User: The target is Small archaeal modifier protein 3 from Methanosarcinales.

Target sequence: MATVTVKLFANLREQAGKAKIEADGHDLKEVLNWLIEKHDGLEELIFDSKGLHPFIHVMVNGISVKDKDGLETILNDGDEIALFPPVSGG

Starting nanobody, numbered sequentially along the chain: EVQLVESGGGLVQPGGSLTLSCAASGFTVSNYIMAWYRQAPGKKRELVAAIDPDGDFYYMDSVKGRFTISRDNAKNSVYLQMNSLRAEDTAVYYCARFSSDGDDSISWGQGTLVTVSS

Modelled complex:
């Protein structure tokens, strides 16, 4: 169980009403599940029917979770998770 | 077509400064999350800094206070001002545009090498 900071950008920040949220979890999946449970409207922006939304970029300490264990990425105390949703290009 | 062209890399002494530039074409930089990544040999590519359309910034902890991301909408360009450079900042730096609705990939530049060495 680790205490981590989740940073939200663009429409995630707008939907949550916060740019930064402190969360606890063993892995990325636990933290994101907690996040969507506490903040209505985030689930559809973060997940689709198959897992993480394909257009979301999730970084743990600057490293994409695609280069780690995805949702199973283990977290440590003080880790920073950054969520970058897709934005309209025009 | 989308293109990102980085420039400004080079050899610099520890404590020195460099400004990286990313000239973008095929899209408007202010409508996207724009970022700088870096990759040192044997390491995974890591996000260094980002700026979203609202002008909010991300910086990795080790560069906070030393690096500044900015954009110039008139030139459709993104910049990374790097100050107080250290040997561990040596890497190939890439300009990146994050995916949008309708495309699930990151658009990458070709990279520009920064070497911090005495």
């Amino acid at each position: 169980m680790a205490t981590v900071t989740v940073k939200l950008f663009a429409n995630l920040r707008e939907q949550a009403g916060k740019a930064k949220i402190e969360a606890d979890g063993h892995d990325l999946k636990e933290v994101l599940n907690w996040l969507i449970e506490k903040h209505d409207g985030l689930e559809e922006l973060i997940f689709d029917s198959k897992g993480l939304h394909p257009f979301i970029h999730v970084m743990v300490n600057g490293i994409s979770v695609k280069d780690k264990d995805g949702l199973e990425t283990i977290l440590n105390d003080g880790d920073e998770i950054a969520l970058f949703p897709p934005v309209s290009g025009g | 077509e989308v293109q990102l062209v980085e420039s400004g890399g080079g050899l610099v002494q520890p404590g020195g400064s460099l400004t990286l530039s990313c000239a973008a074409s095929g899209f408007t930089v202010s409508n996207y999350i724009m970022a700088w990544y870096r990759q040192a040999p044997g390491k995974k590519r890591e996000l260094v800094a980002a700026i979203d359309p609202d002008g909010d910034f991300y910086y990795m902890d080790s560069v906070k206070g030393r690096f500044t991301i900015s954009r110039d909408n008139a030139k459709n360009s993104v910049y990374l001002q790097m100050n107080s450079l250290r040997a561990e900042d040596t890497a190939v730096y890439y300009c990146a545009r994050f995916s949008s609705d309708g495309d699930d990939s990151i658009s990458w530049g070709q990279g520009t090498l920064v070497t911090v060495s005495s």

Advisor: The effects on binding described here may be plausible, but they and the structures are computed, not measured.

User: The first step is D52E in CDR2, where the aspartate hydrogen-bonds to the backbone of target A10. What happens?

Advisor: The change is predicted to weaken binding, so the starting design remains the reference, the best design so far. No reliable pose emerges. The extra methylene may make the carboxylate harder to seat against the target backbone.

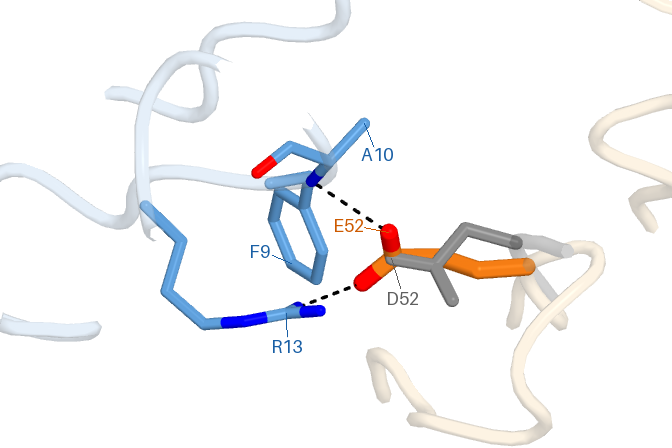
D52E near target F9, A10 and R13, with the old side chain gray, the new one orange and target residues blue. Here and below, any dashes link polar atoms that lie close in one sampled model; the description keeps to bonds found in a majority of the models.

User: What about G102L in CDR3? The glycine only grazes target F55.

Advisor: Predicted affinity is about the same, and the reference stands. The leucine finds no lasting partner, so its hydrophobic surface probably goes unused. Binder D101 gains a backbone hydrogen bond with target V87, without evident benefit.

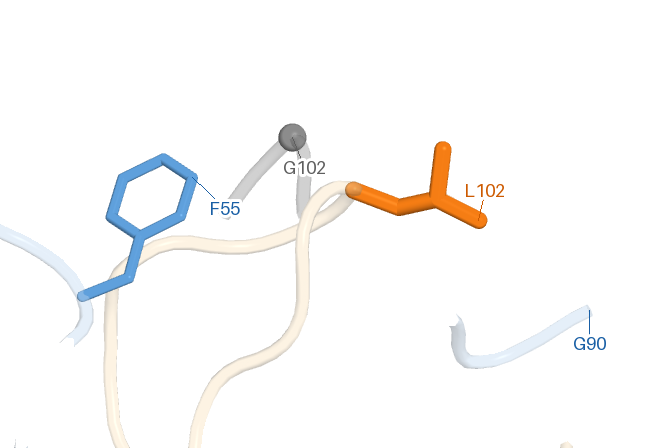
G102L with target F55 and G90.

User: Binder S99, also in CDR3, hydrogen-bonds to target H57 and the backbone of target F55. How does S99T fare?

Advisor: It is predicted to strengthen binding and becomes the reference. Threonine loses both bonds, and binder D104 eases off target F55. However, binder S100 now rests against F55, binder L47 meets target M59, and the backbone of binder S105 bonds to target H57. The branched side chain may favor a loop shape that places its neighbors better.

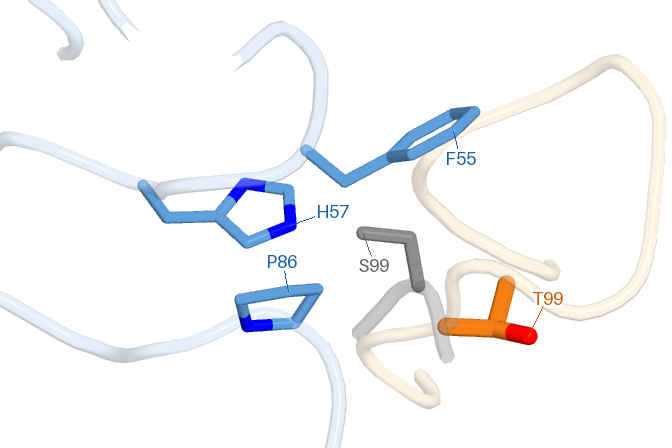
S99T with target F55, H57 and P86.

User: And F98V/D104V? In CDR3, F98 lies against target H57 and F84, while D104 skims target F55.

Advisor: Predicted affinity is far lower, and there is no dependable pose. Valine may be too small to fill the ring's space at position 98, though the two changes cannot be judged separately.

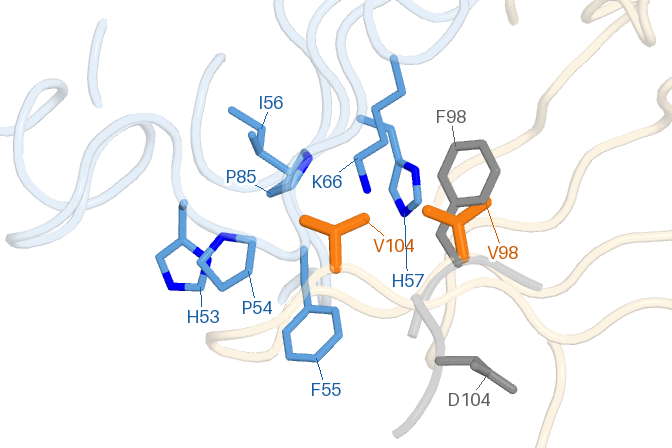
F98V/D104V laid onto the earlier pose, with target F55, H57 and P85 among the residues drawn.

User: Binder S105 in CDR3 touches target F55 and bonds through its backbone to target H57. What does S105N do?

Advisor: Predicted binding is essentially unchanged, so serine stays. Asparagine makes the same contacts, which is reasonable for a hydrogen bond that comes from the main chain.

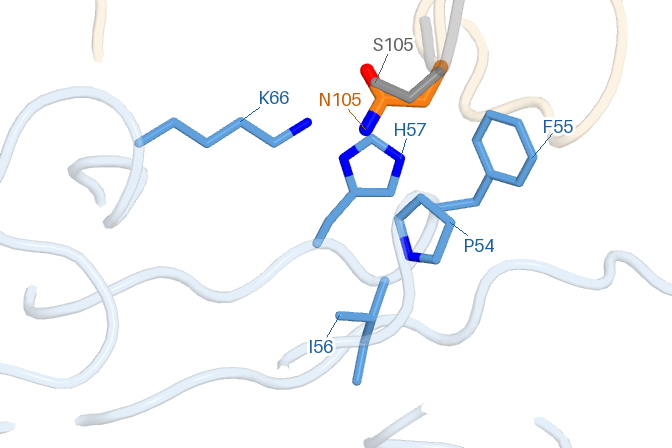
S105N with target P54, F55, I56, H57 and K66.

User: What if binder F98, against target H57 and F84, takes the change F98H?

Advisor: Predicted affinity is higher, and H98 joins T99 in the reference. Histidine keeps both partners, although binder L47 loses target M59 and binder S100 loses target F55. A smaller, more polar ring may suit a site bordered by another histidine, but the contacts alone do not explain the gain.

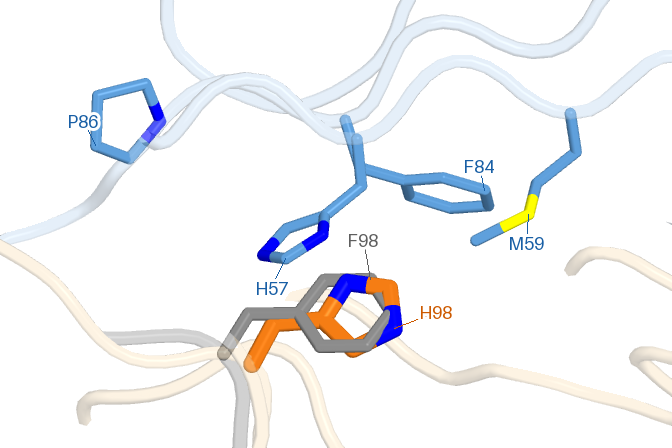
F98H with target H57, M59, F84 and P86.

User: How about S105T? The serine's backbone still bonds to target H57.

Advisor: This is predicted to weaken binding sharply and is set aside. The variant has no trustworthy pose. Branching near the backbone might disturb this version of the loop, but that is conjecture.

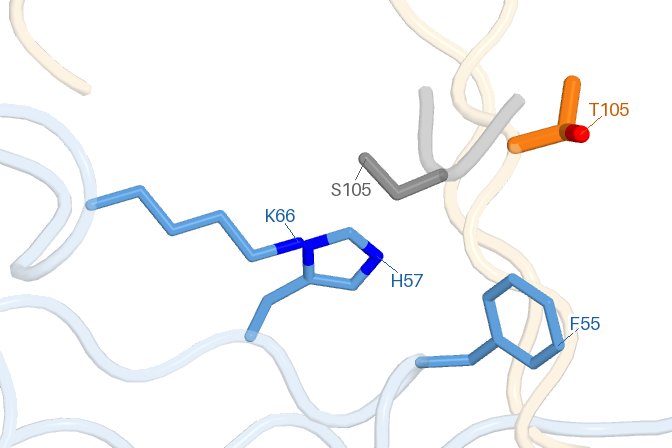
S105T laid onto the earlier pose, with target F55, H57 and K66.

User: In CDR1, N31 contacts target G89 and I33 contacts target F84. What comes of N31E/I33L?

Advisor: Predicted affinity is much lower, and the nanobody docks differently. Binder E31 has no stable contact, while L33 lies against target F9 and F84. Either the new charge or the reshaped hydrophobic side chain could unsettle the original fit.

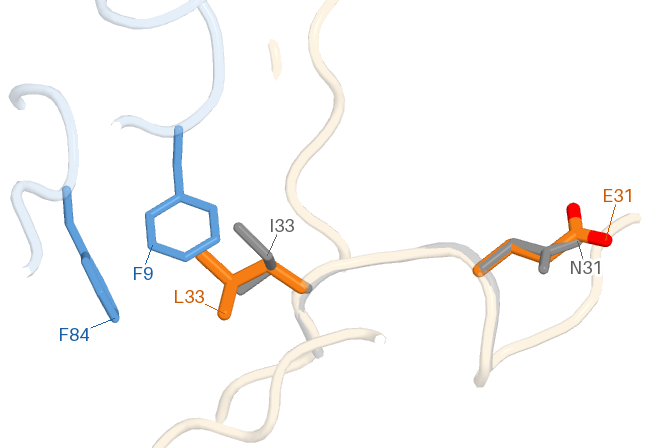
N31E/I33L with target F9 and F84, the old binder laid onto the new pose.

User: And I33W alone, replacing the isoleucine that sits on target F84?

Advisor: It is predicted to weaken binding greatly, leaving no convincing pose. Tryptophan is probably too bulky for the space beside F84, however hydrophobic that spot is.

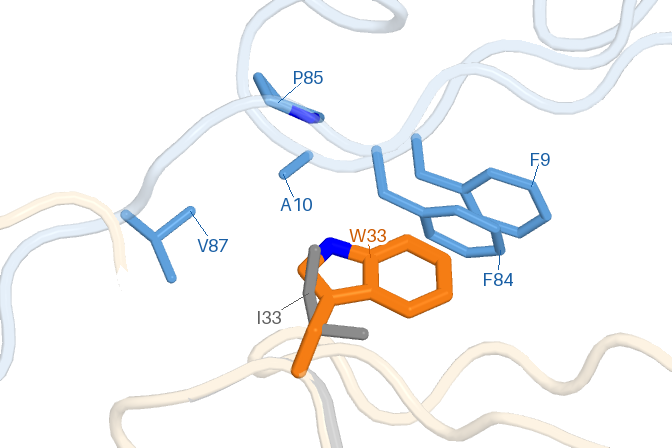
I33W laid onto the earlier pose, with target F9, A10, F84, P85 and V87.

User: Binder S100 touches target P86 and V87 and bonds to the V87 backbone, while binder G102 brushes target F55. What about S100D/G102P?

Advisor: Predicted affinity is lower, so neither is kept. The proline settles against F55, and binder Y32 gains contacts with target S88 and G89, but the aspartate loses the V87 bond and makes only glancing contacts. That loss may outweigh the additions.

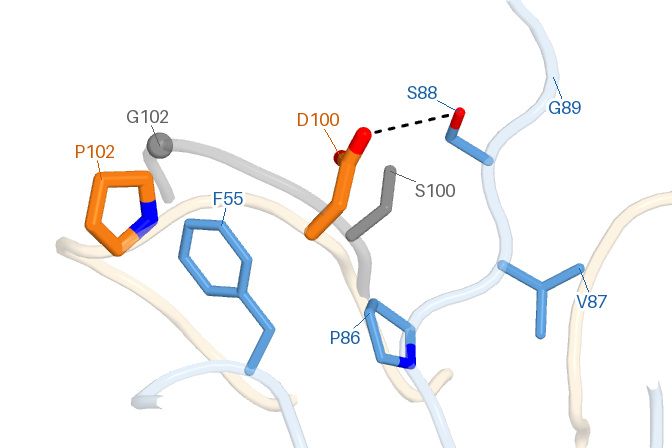
S100D/G102P with target F55, P86, V87, S88 and G89.

User: What of I33W/Y58H? Binder I33 meets target F84, and Y58 in CDR2 covers target F9, A82 and F84 while hydrogen-bonding to target E80.

Advisor: The pair is predicted to weaken binding severely, with no reliable pose. Histidine would probably cover less of that hydrophobic patch, but I33W alone already carries a large predicted penalty, so the effect of Y58H is unknown.

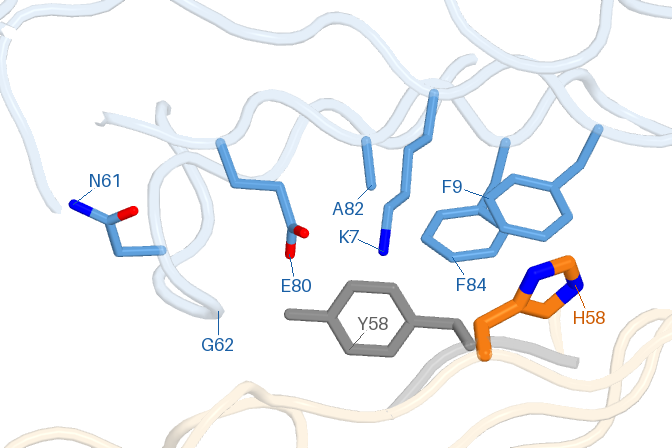
Y58H laid onto the earlier pose, with target residues including F9, E80, A82 and F84.

User: Binder F57 in CDR2 hardly reaches target F9. How does F57T do?

Advisor: Predicted affinity is lower, and phenylalanine stays. Threonine is just as marginal a contact, but neighboring binder Y58 loses its bond to target E80. The phenylalanine may help by holding CDR2 in position.

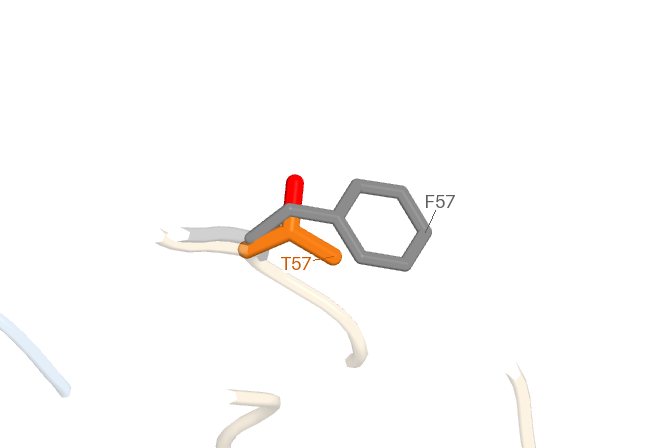
F57T, with no target residue near enough to be drawn.

User: What does S100D do by itself, given the serine's contact with target P86 and bond to target V87?

Advisor: It is predicted to weaken binding greatly. The nanobody adopts another pose, where D100 forms a salt bridge with target R13. Aspartate cannot donate a hydrogen bond as serine can, which may make it a poor fit at the original site. The milder result for S100D/G102P suggests that the proline softens the penalty.

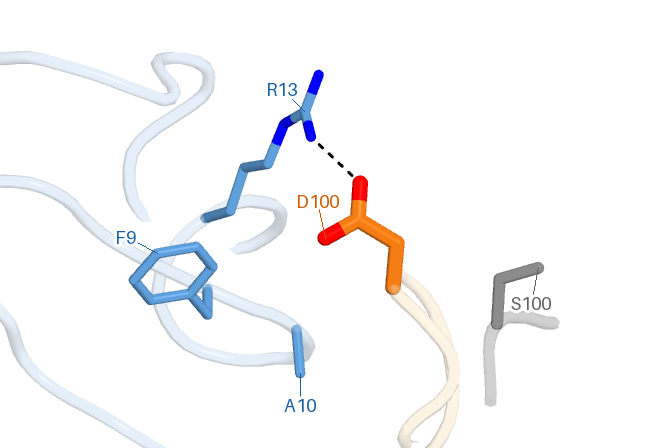
S100D with target F9, A10 and R13, the old binder laid onto the new pose.

User: Binder N31 rests on target G89. What happens with N31Q?

Advisor: Predicted affinity is higher, and the reference now carries N31Q/F98H/S99T. Glutamine keeps the G89 contact and hydrogen-bonds to the backbone of target G90, while binder D52 closes against target A10. The longer neutral amide seems to reach the target's glycine tail, where backbone groups are the only available partners.

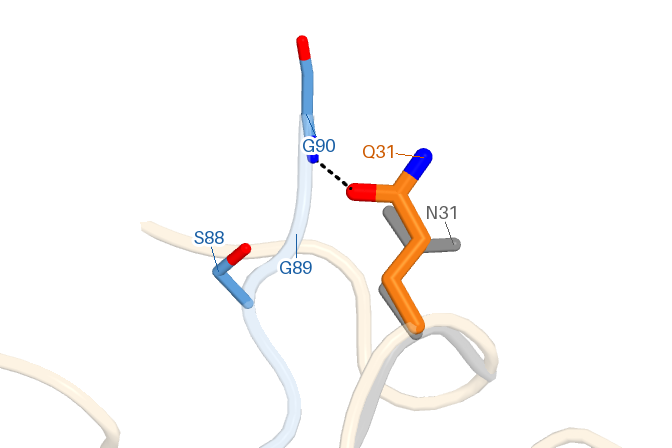
N31Q with target S88, G89 and G90.

User: With binder D52 now both touching target A10 and bonding to its backbone, how does D52E fare?

Advisor: Predicted affinity is far lower. Yet glutamate keeps the bond, touches target F9 and forms a salt bridge with target R13, and further contacts appear in CDR1 and CDR3. These contacts do not explain the loss, though both steps with D52E favor the shorter side chain.

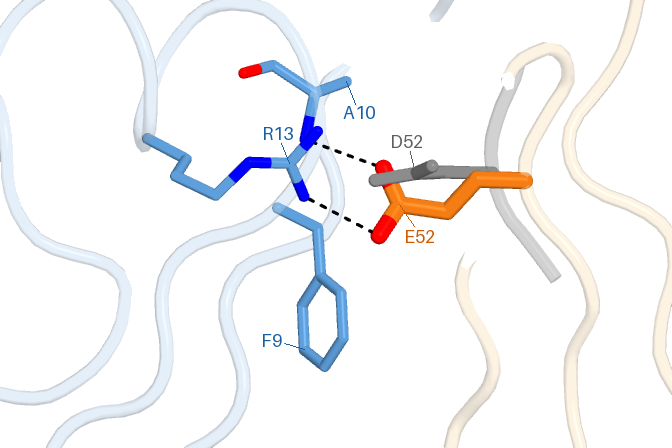
D52E with target F9, A10 and R13.

User: And Y32S/Y59H? Y32 in CDR1 lies on target G89, and Y59 in CDR2 just brushes target E80.

Advisor: Together they are predicted to weaken binding substantially. Binder S32 only grazes the glycine tail, and H59 remains peripheral. Binder Y58 leaves target A82 and F84 for target K7, which also pairs with binder D56. Poorer coverage of the tail and the hydrophobic patch is a plausible cause, but neither change is isolated.

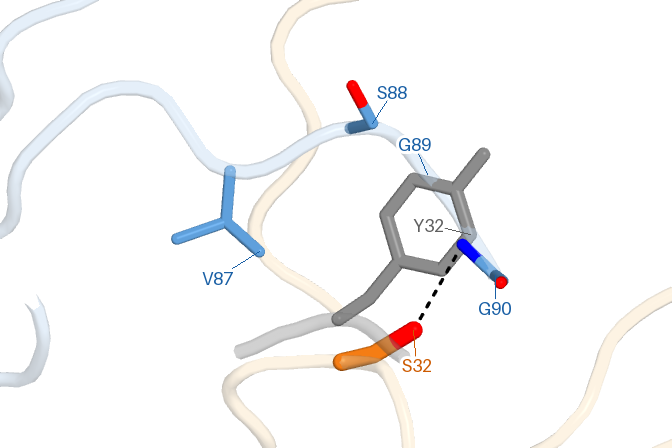
Y32S with target V87, S88, G89 and G90.

User: What about H98F/S105F? Binder H98 contacts target H57 and F84, while binder S105 touches target F55 and bonds to target H57 and K66.

Advisor: Predicted affinity is much lower, and the pose shifts. Binder F98 now meets target F84 and P85, and binder F105 meets target N11. Framework residues Y37, K44 and L47 lose their packing against target M59, I63 and G62, respectively. Since earlier references accommodate F98, the bulk at 105 is the likelier cause of the shift, though both changes may cost something.

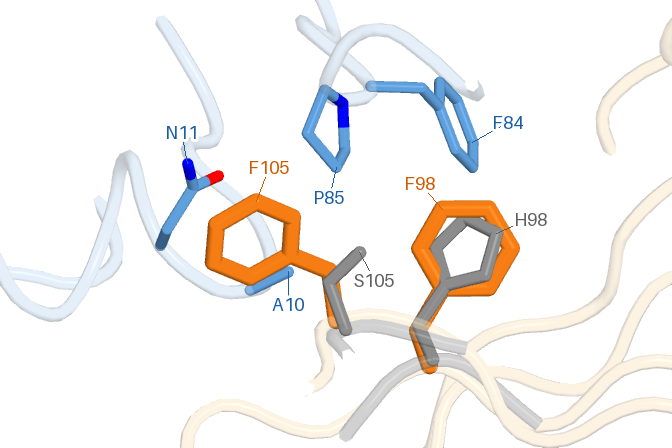
H98F/S105F with target A10, N11, F84 and P85, the old binder laid onto the new pose.

User: In the reference with Q31, binder S100 still touches target P86 and bonds to the backbone of target V87. What does S100D do here?

Advisor: It is again predicted to weaken binding greatly. Aspartate keeps the P86 contact but loses the hydrogen bond, and the packing of binder D52 moves from target A10 to F9. Every variant with D100 lacks the V87 bond, which supports a role for the serine hydroxyl or a penalty for charge here.

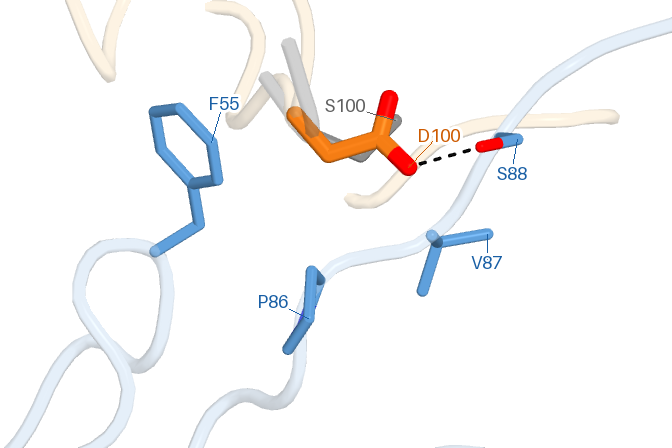
S100D with target F55, P86, V87 and S88.

User: How about D54Q/S105T? D54 in CDR2 sits near the like-charged target E14, and binder S105 touches target F55 and bonds to target H57 and K66.

Advisor: The pair is predicted to strengthen binding and becomes the reference. Binder Q54 lies against E14 and hydrogen-bonds to it. Binder T105 keeps the F55 contact and the backbone bond to H57 but not the bond to K66, and binder S100 loses its contact with target P86.

Trading charge repulsion for a hydrogen bond is an appealing explanation, but D54Q never appears alone. S105T by itself carries a large predicted penalty in an earlier reference lacking both Q31 and Q54, so its effect seems to depend on context.

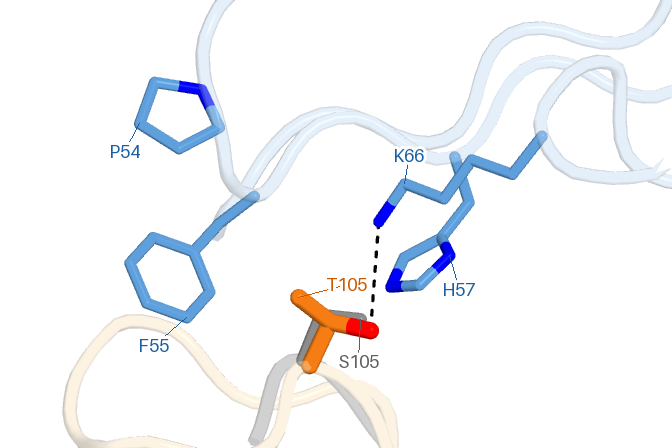
S105T with target P54, F55, H57 and K66.

User: Which design ranks best overall?

Advisor: The one carrying N31Q/D54Q/F98H/S99T/S105T, whose predicted affinity is far higher than that of the start and whose interface is modelled with confidence.

Its sequence: EVQLVESGGGLVQPGGSLTLSCAASGFTVSQYIMAWYRQAPGKKRELVAAIDPQGDFYYMDSVKGRFTISRDNAKNSVYLQMNSLRAEDTAVYYCARHTSDGDDTISWGQGTLVTVSS

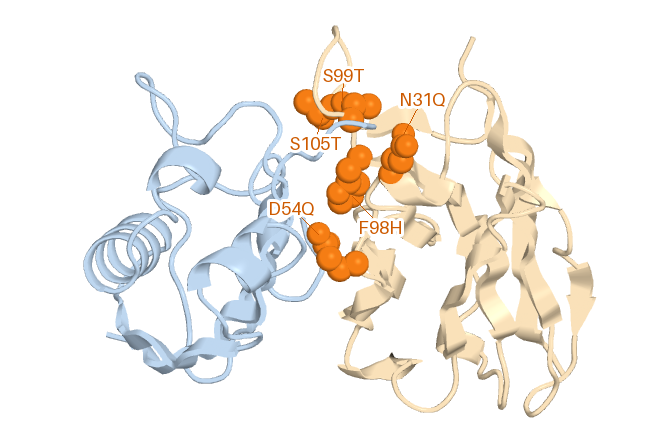
The whole final complex, with the target pale blue, the binder pale orange and side chains that differ from the start as orange spheres.

User: What does this target want from a binder?

Advisor: The predictions favor close-fitting cover for target F84, supplied by binder I33, L47, A50, Y58 and H98. Isoleucine suits position 33, and a ring suits 98, with histidine ahead of phenylalanine. Tyrosine at 58 also spans target F9 and A82 and bonds to target E80. The framework extends the interface, with binder Y37 on target M59, binder L47 bonded to target G62 and binder K44 to target D67, although no step changes these residues.

Around that center, they favor polar groups of suitable length and charge. Binder Q31 and Y32 hold the glycine tail, the short D52 meets the backbone of target A10, neutral Q54 faces target E14, and acidic D56 pairs with target R13. In CDR3, T99 appears to help indirectly, serine is preferred to aspartate at 100, and a modest side chain at 105 lets the backbone bond to target H57, with threonine favored only in combination.

The predictions argue against tryptophan at binder position 33, glutamate at 52, threonine at 57 and aspartate at 100. Less directly, since the evidence comes from paired changes, they discourage shrinking Y32, replacing the ring at 98 with valine, or putting a large aromatic side chain at 105.